The target is the restriction system protein Mrr-like N-terminal domain-containing protein from a Poribacteria bacterium.

Target sequence: MSITGKKELEKPILEILADGKEWERMALVVELASRLSLTDAELSEGLGGRHAETISKSKLYRYANRAMEDLQVDGFIENPEHGIWRIKT

Starting nanobody, numbered sequentially along the chain: QVQLVESGGGLVQPGGSLRLSCAASRSISDFLIMGWYRQAPGKERESVASHRLFRSPEYADSVKGRFTISRDNAKNTVYLQMNSLKPEDTAVYYCTTSASLREPRSWGQGTQVTVSS

Every structure and binding outcome here was computed, not measured.

The first mutant changed the binder's Arg52 to Lys and Arg55 to His, both in CDR2, and was predicted to bind better than the start. Lys52 kept a hydrogen bond to the backbone of target Asp74 and contact with Phe76, but left Gly75. His55 still touched target Phe76 and bonded to the Lys88 backbone, while its other backbone bond moved from Gly75 to Phe76 and its packing from Lys88 to Ile87. The compact ring may have fitted these loops better, though neither swap was tested alone. This became the working design.

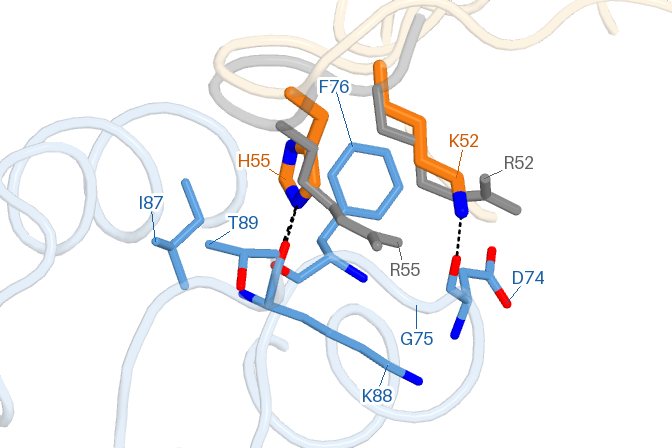
Arg52 to Lys and Arg55 to His, with old side chains gray, new ones orange, and target residues including Asp74, Phe76, Ile87 and Lys88 blue. Only one of the repeated predictions is pictured each time, with dashes for its possible hydrogen bonds; the description keeps to bonds found in a majority of the models.

Ser29 to Gly, Lys52 to Leu and Leu101 to Trp together scored far below the working design. Ser29 had made a backbone hydrogen bond with target Lys11, while Leu101, in CDR3, had nestled among target Glu10, Asp70, Leu71, Asp74 and Phe76. The mutant could not be placed reliably, so it is only an inference that tryptophan was too bulky.

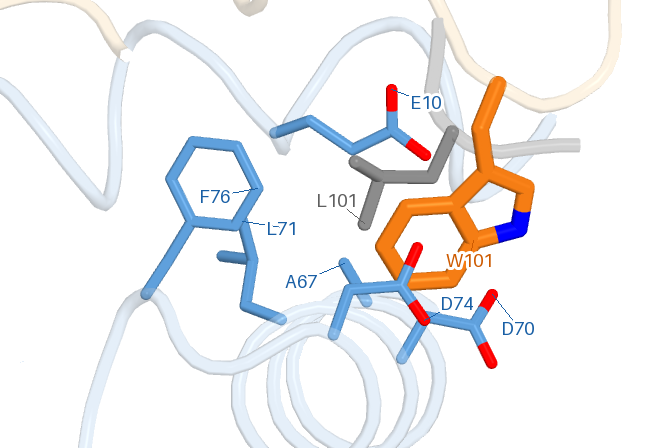
Leu101 to Trp, overlaid on the earlier pose among target Glu10, Asp70, Leu71, Asp74 and Phe76.

With Ser29 to Tyr, Leu32 to Val and Ala99 to Tyr, predicted affinity was much lower. Leu32, in CDR1, had lain against target Glu10, Lys11 and Phe76, whereas the binder's Ala99 had only grazed that glutamate. No trustworthy complex emerged; valine may have been too short, or the tyrosines too large.

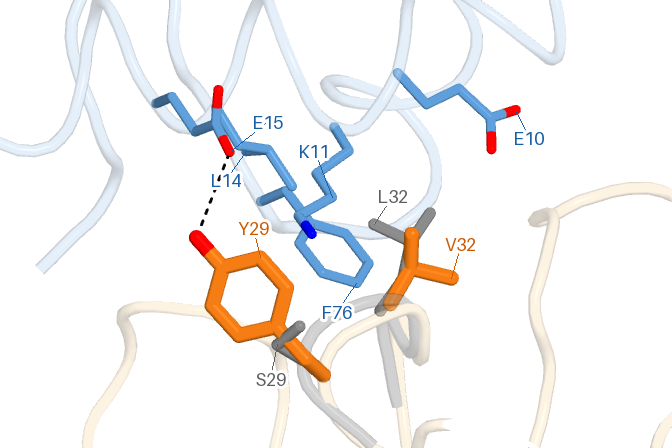
Leu32 to Val and Ser29 to Tyr near target Glu10, Lys11 and Phe76.

The CDR3 swaps Ala99 to Leu, Ser100 to Tyr and Glu103 to Asp scored far above the working design. Leu99 still only brushed target Glu10. Tyr100 kept serine's contact with target Lys7 but lost its hydrogen bond to Glu10, and Asp103 preserved the salt bridge to target Lys7. An aromatic ring can cover more of a lysine's hydrocarbon stem, but the contacts did not explain so large a gain. All three swaps were carried forward.

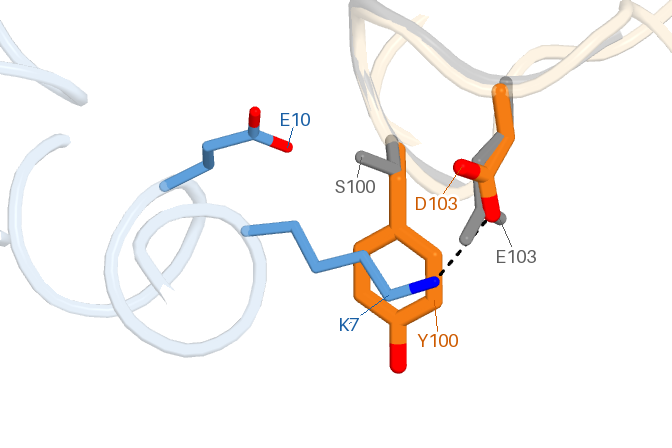
Ser100 to Tyr and Glu103 to Asp beside target Lys7 and Glu10.

Changing Leu32 to Phe and Lys52 to Val gave a mutant predicted to bind far worse than this new working design. Val52 touched target Phe76, by then lysine's only partner too. Phe32 kept target Phe76 but traded Glu10 and Lys11 for Leu14 and Leu71. The binder's Ser29 and Asp30 lost their hydrogen bond and salt bridge to target Lys11, and its Ile33 lost target Phe76. The larger ring may have displaced CDR1. New backbone bonds from Asp30 and Leu99 to target Lys11, and a His55 contact with target Leu14, did not compensate.

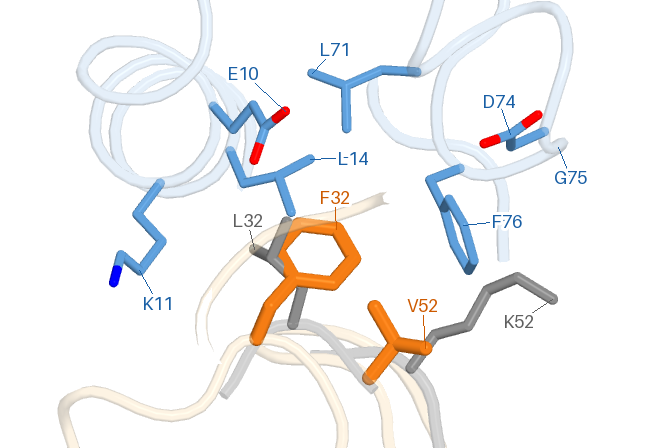
Leu32 to Phe and Lys52 to Val with target Lys11, Leu14, Leu71 and Phe76.

Pairing Leu32 to Ser with Leu99 to Val lowered predicted affinity sharply and left the binder's placement uncertain. Since Leu99 had scarcely met the target, the likelier cause was the small, polar serine, which could hardly replace leucine's packing against target Lys11 and Phe76.

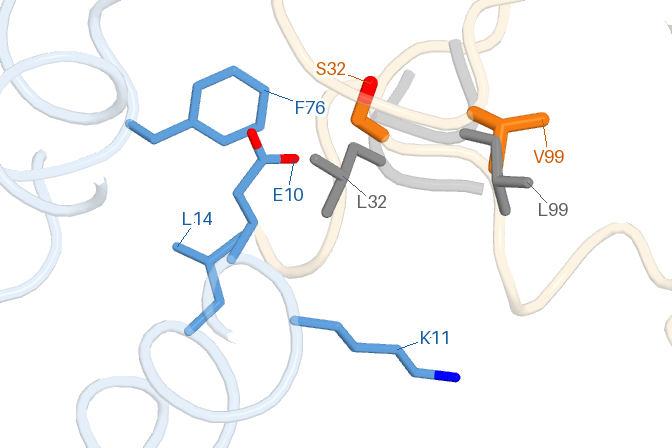
Leu32 to Ser and Leu99 to Val near target Glu10, Lys11 and Phe76.

A mutant carrying Phe54 to Tyr and Tyr100 to Arg scored far below the working design. Tyr54, in CDR2, retained target Leu14, Glu15 and Ala18 and added Ile87. Arg100 stayed against target Lys7, and the binder's Leu101 gained a backbone bond to that lysine and contact with target Asp74. These added contacts did not explain the drop. Placing arginine beside another positive charge, or partly burying a hydroxyl, may have been costly.

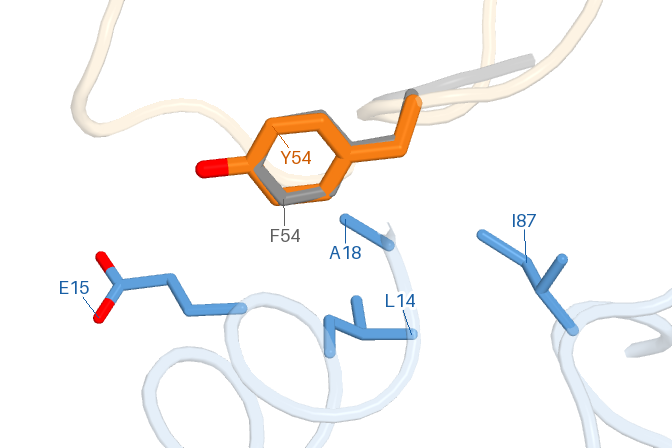
Phe54 to Tyr against target Leu14, Glu15, Ala18 and Ile87.

Next came Ile33 to Val, Phe54 to Asp and Leu101 to Trp, and predicted affinity was far lower. No dependable structure showed why. Valine shortened a side chain that had touched target Phe76, aspartate put negative charge where a ring had met target Glu15, and tryptophan again risked crowding.

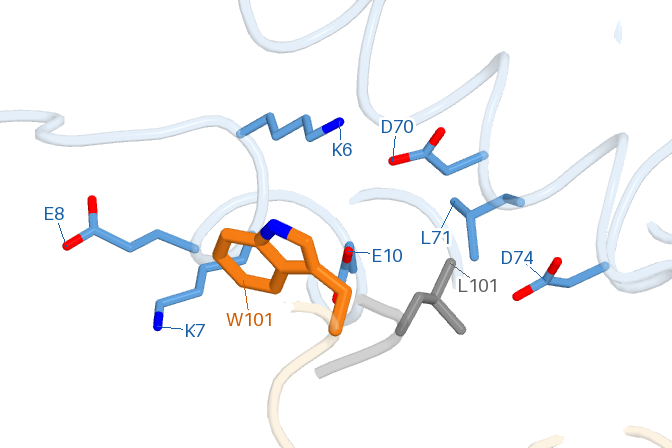
Leu101 to Trp, superimposed on the earlier pose near target Lys7, Glu10, Asp70 and Leu71.

The combination of Ile33 to Leu, Leu53 to Phe and Tyr100 to Arg was predicted to bind much worse. The old residues had rested on target Phe76, Lys11 and Lys7, respectively; the new contacts could not be established. Arg100 was again a suspect, although either reshaped hydrophobic side chain could have contributed.

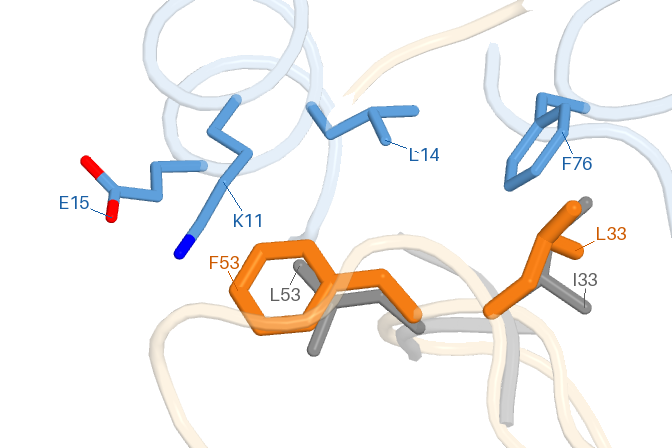
Leu53 to Phe and Ile33 to Leu near target Lys11, Leu14 and Phe76.

After Leu32 to Glu, Leu101 to Tyr and Arg102 to Trp, the binder scored far below the working design and had no reliable docked position. Arg102 had formed salt bridges with target Asp70 and Asp74, which tryptophan cannot do. Glu32 may also have been repelled by target Glu10, and Tyr101 added bulk to a well-surrounded site.

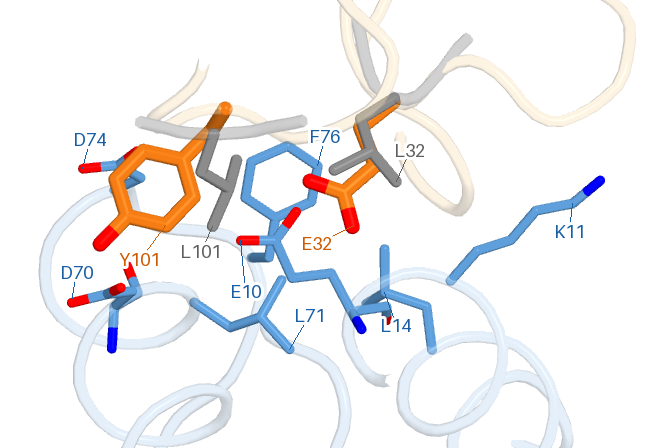
Leu101 to Tyr and Leu32 to Glu, overlaid on the earlier pose with target Glu10, Lys11, Leu71 and Phe76.

Swapping Asp30 to Tyr, Phe54 to Leu and Leu101 to Ile gave much lower predicted affinity. The modelled complex was uncertain, but the swaps removed the charge paired with target Lys11 and the ring lying on target Leu14. Isoleucine matches leucine in size yet branches nearer the backbone, so shape may also have mattered at binder position 101.

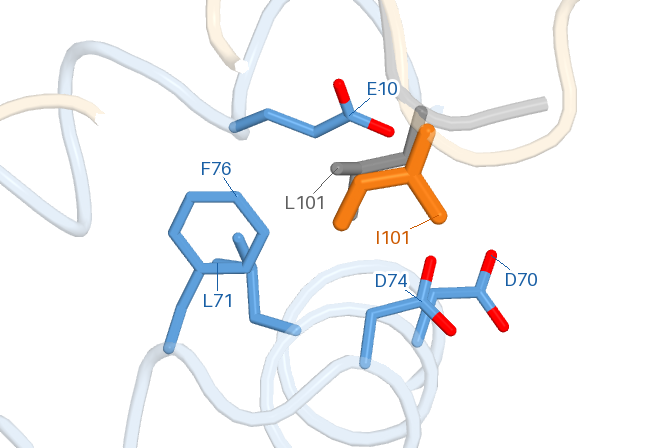
Leu101 to Ile among target Glu10, Asp70, Leu71 and Phe76.

Ile33 to Val, Lys52 to His and Phe54 to Met produced a mutant predicted to bind far worse. Ile33 and Lys52 had both touched target Phe76, and flexible methionine may have been a poor substitute for a flat ring on the target helix. Without a credible pose, these remained guesses.

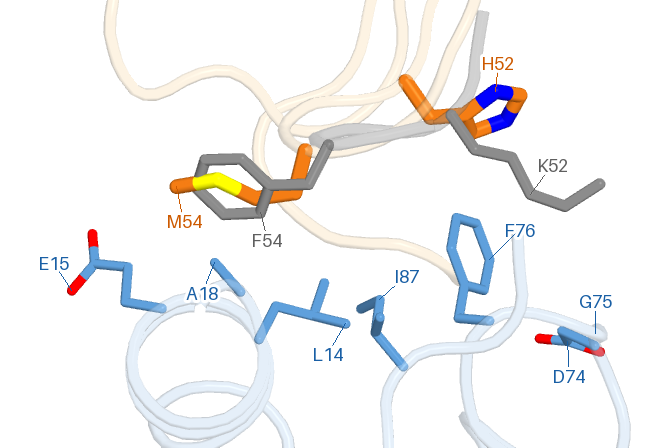
Phe54 to Met and Lys52 to His with target Leu14, Glu15, Ala18 and Phe76.

The mutant with Asp30 to Tyr, Phe54 to His and Asp103 to Ile scored far below the working design. Tyr30 replaced the salt bridge to target Lys11 with packing and a backbone hydrogen bond, while Ile103 lost the bridge to target Lys7 and hardly reached it. His54 kept target Leu14 and Ala18 and hydrogen-bonded to Glu15, and the binder's Leu101 picked up target Asp74. The lost charge pairs plausibly outweighed these additions.

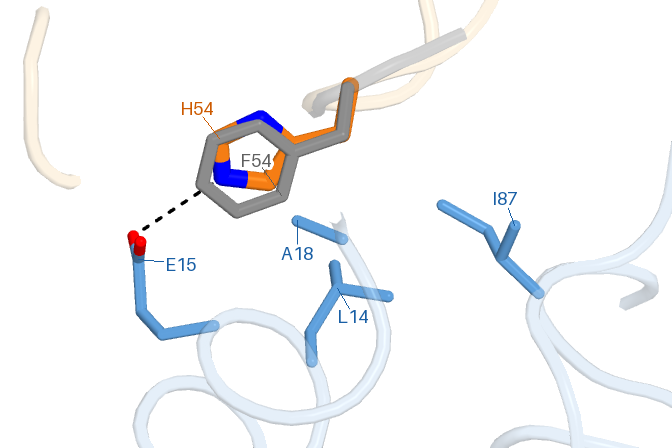
Phe54 to His beside target Leu14, Glu15 and Ala18.

For Ile33 to Leu, Arg102 to Ile and Asp103 to Ser, predicted affinity was far lower, and no clear binding arrangement was found. Besides altering a neighbour of target Phe76, the swaps removed the CDR3 charges that had paired with target Asp70, Asp74 and Lys7, probably the greater loss.

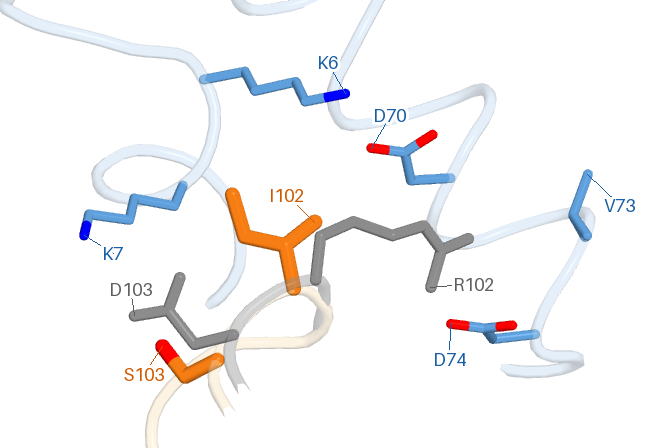
Arg102 to Ile and Asp103 to Ser near target Lys7, Asp70 and Asp74.

With Lys52 to Leu, His55 to Arg and Tyr100 to Ser, the binder was predicted to bind much worse. The old residues had covered target Phe76, Ile87 and Lys7, and their replacements could not be located with confidence. Two swaps restored starting residues, possibly undoing earlier gains, but Leu52 could equally have been responsible.

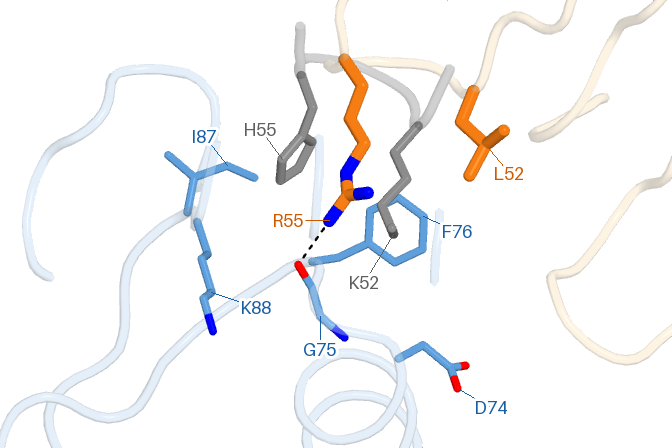
His55 to Arg and Lys52 to Leu near target Asp74, Phe76, Ile87 and Lys88.

Ser29 to Tyr, Leu101 to Phe and Asp103 to Asn jointly scored far below the working design. The geometry was unresolved, but neutral asparagine could not keep the salt bridge to target Lys7, and phenylalanine may have fitted poorly where leucine had met target Leu71 and Phe76.

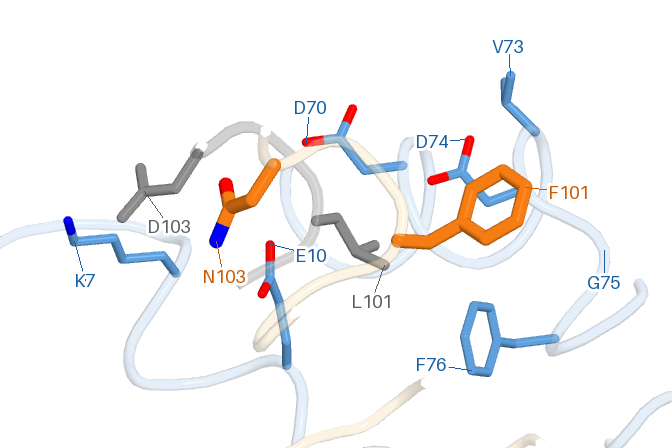
Leu101 to Phe and Asp103 to Asn, laid over the earlier pose with target Lys7, Glu10, Asp70 and Phe76.

Met34 to Val, Ser56 to Arg and Ser98 to Thr, one swap in each CDR, gave higher predicted affinity than the working design. None of these positions touched the target consistently before or after, so contacts did not explain the gain; an indirect effect on loop shape was possible. All three were kept.

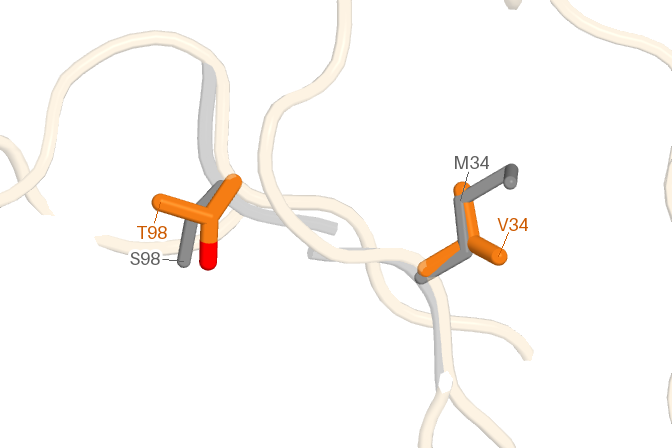
Met34 to Val and Ser98 to Thr, with no target residue near enough to be drawn.

That mutant was the best overall and was predicted to bind far better than the start, with a confidently modelled interface. It carried Met34 to Val, Arg52 to Lys, Arg55 to His, Ser56 to Arg, Ser98 to Thr, Ala99 to Leu, Ser100 to Tyr and Glu103 to Asp.

Final sequence: QVQLVESGGGLVQPGGSLRLSCAASRSISDFLIVGWYRQAPGKERESVASHKLFHRPEYADSVKGRFTISRDNAKNTVYLQMNSLKPEDTAVYYCTTTLYLRDPRSWGQGTQVTVSS

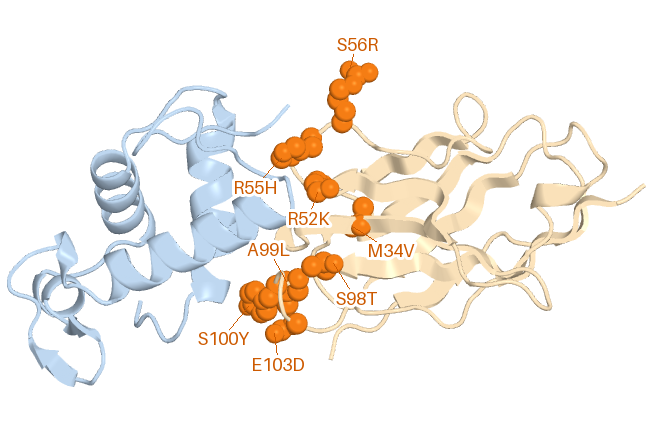
The whole final complex, with the target pale blue, the binder pale orange and side chains that differ from the start as orange spheres.

Against this target, the predictions favored a closely fitted hydrophobic centre: binder Leu32, Ile33 and Leu101 around target Phe76, binder Leu53 on target Lys11 and Leu14, and binder Phe54 across target Leu14, Glu15 and Ala18. Around it they favored complementary charges, with Asp30 facing target Lys11, Arg102 facing target Asp70 and Asp74, and Asp103 facing target Lys7. The preferred designs also had Lys52 against target Phe76, His55 bonding to the target backbone at Phe76 and Lys88, and Tyr100 along target Lys7.

The predictions disfavored mutants that resized or reshaped the binder's Leu32 or Leu101, replaced its Phe54, neutralized its salt bridges or put arginine at position 100, even when new contacts appeared. Because swaps always came in groups, each single-position preference is an inference.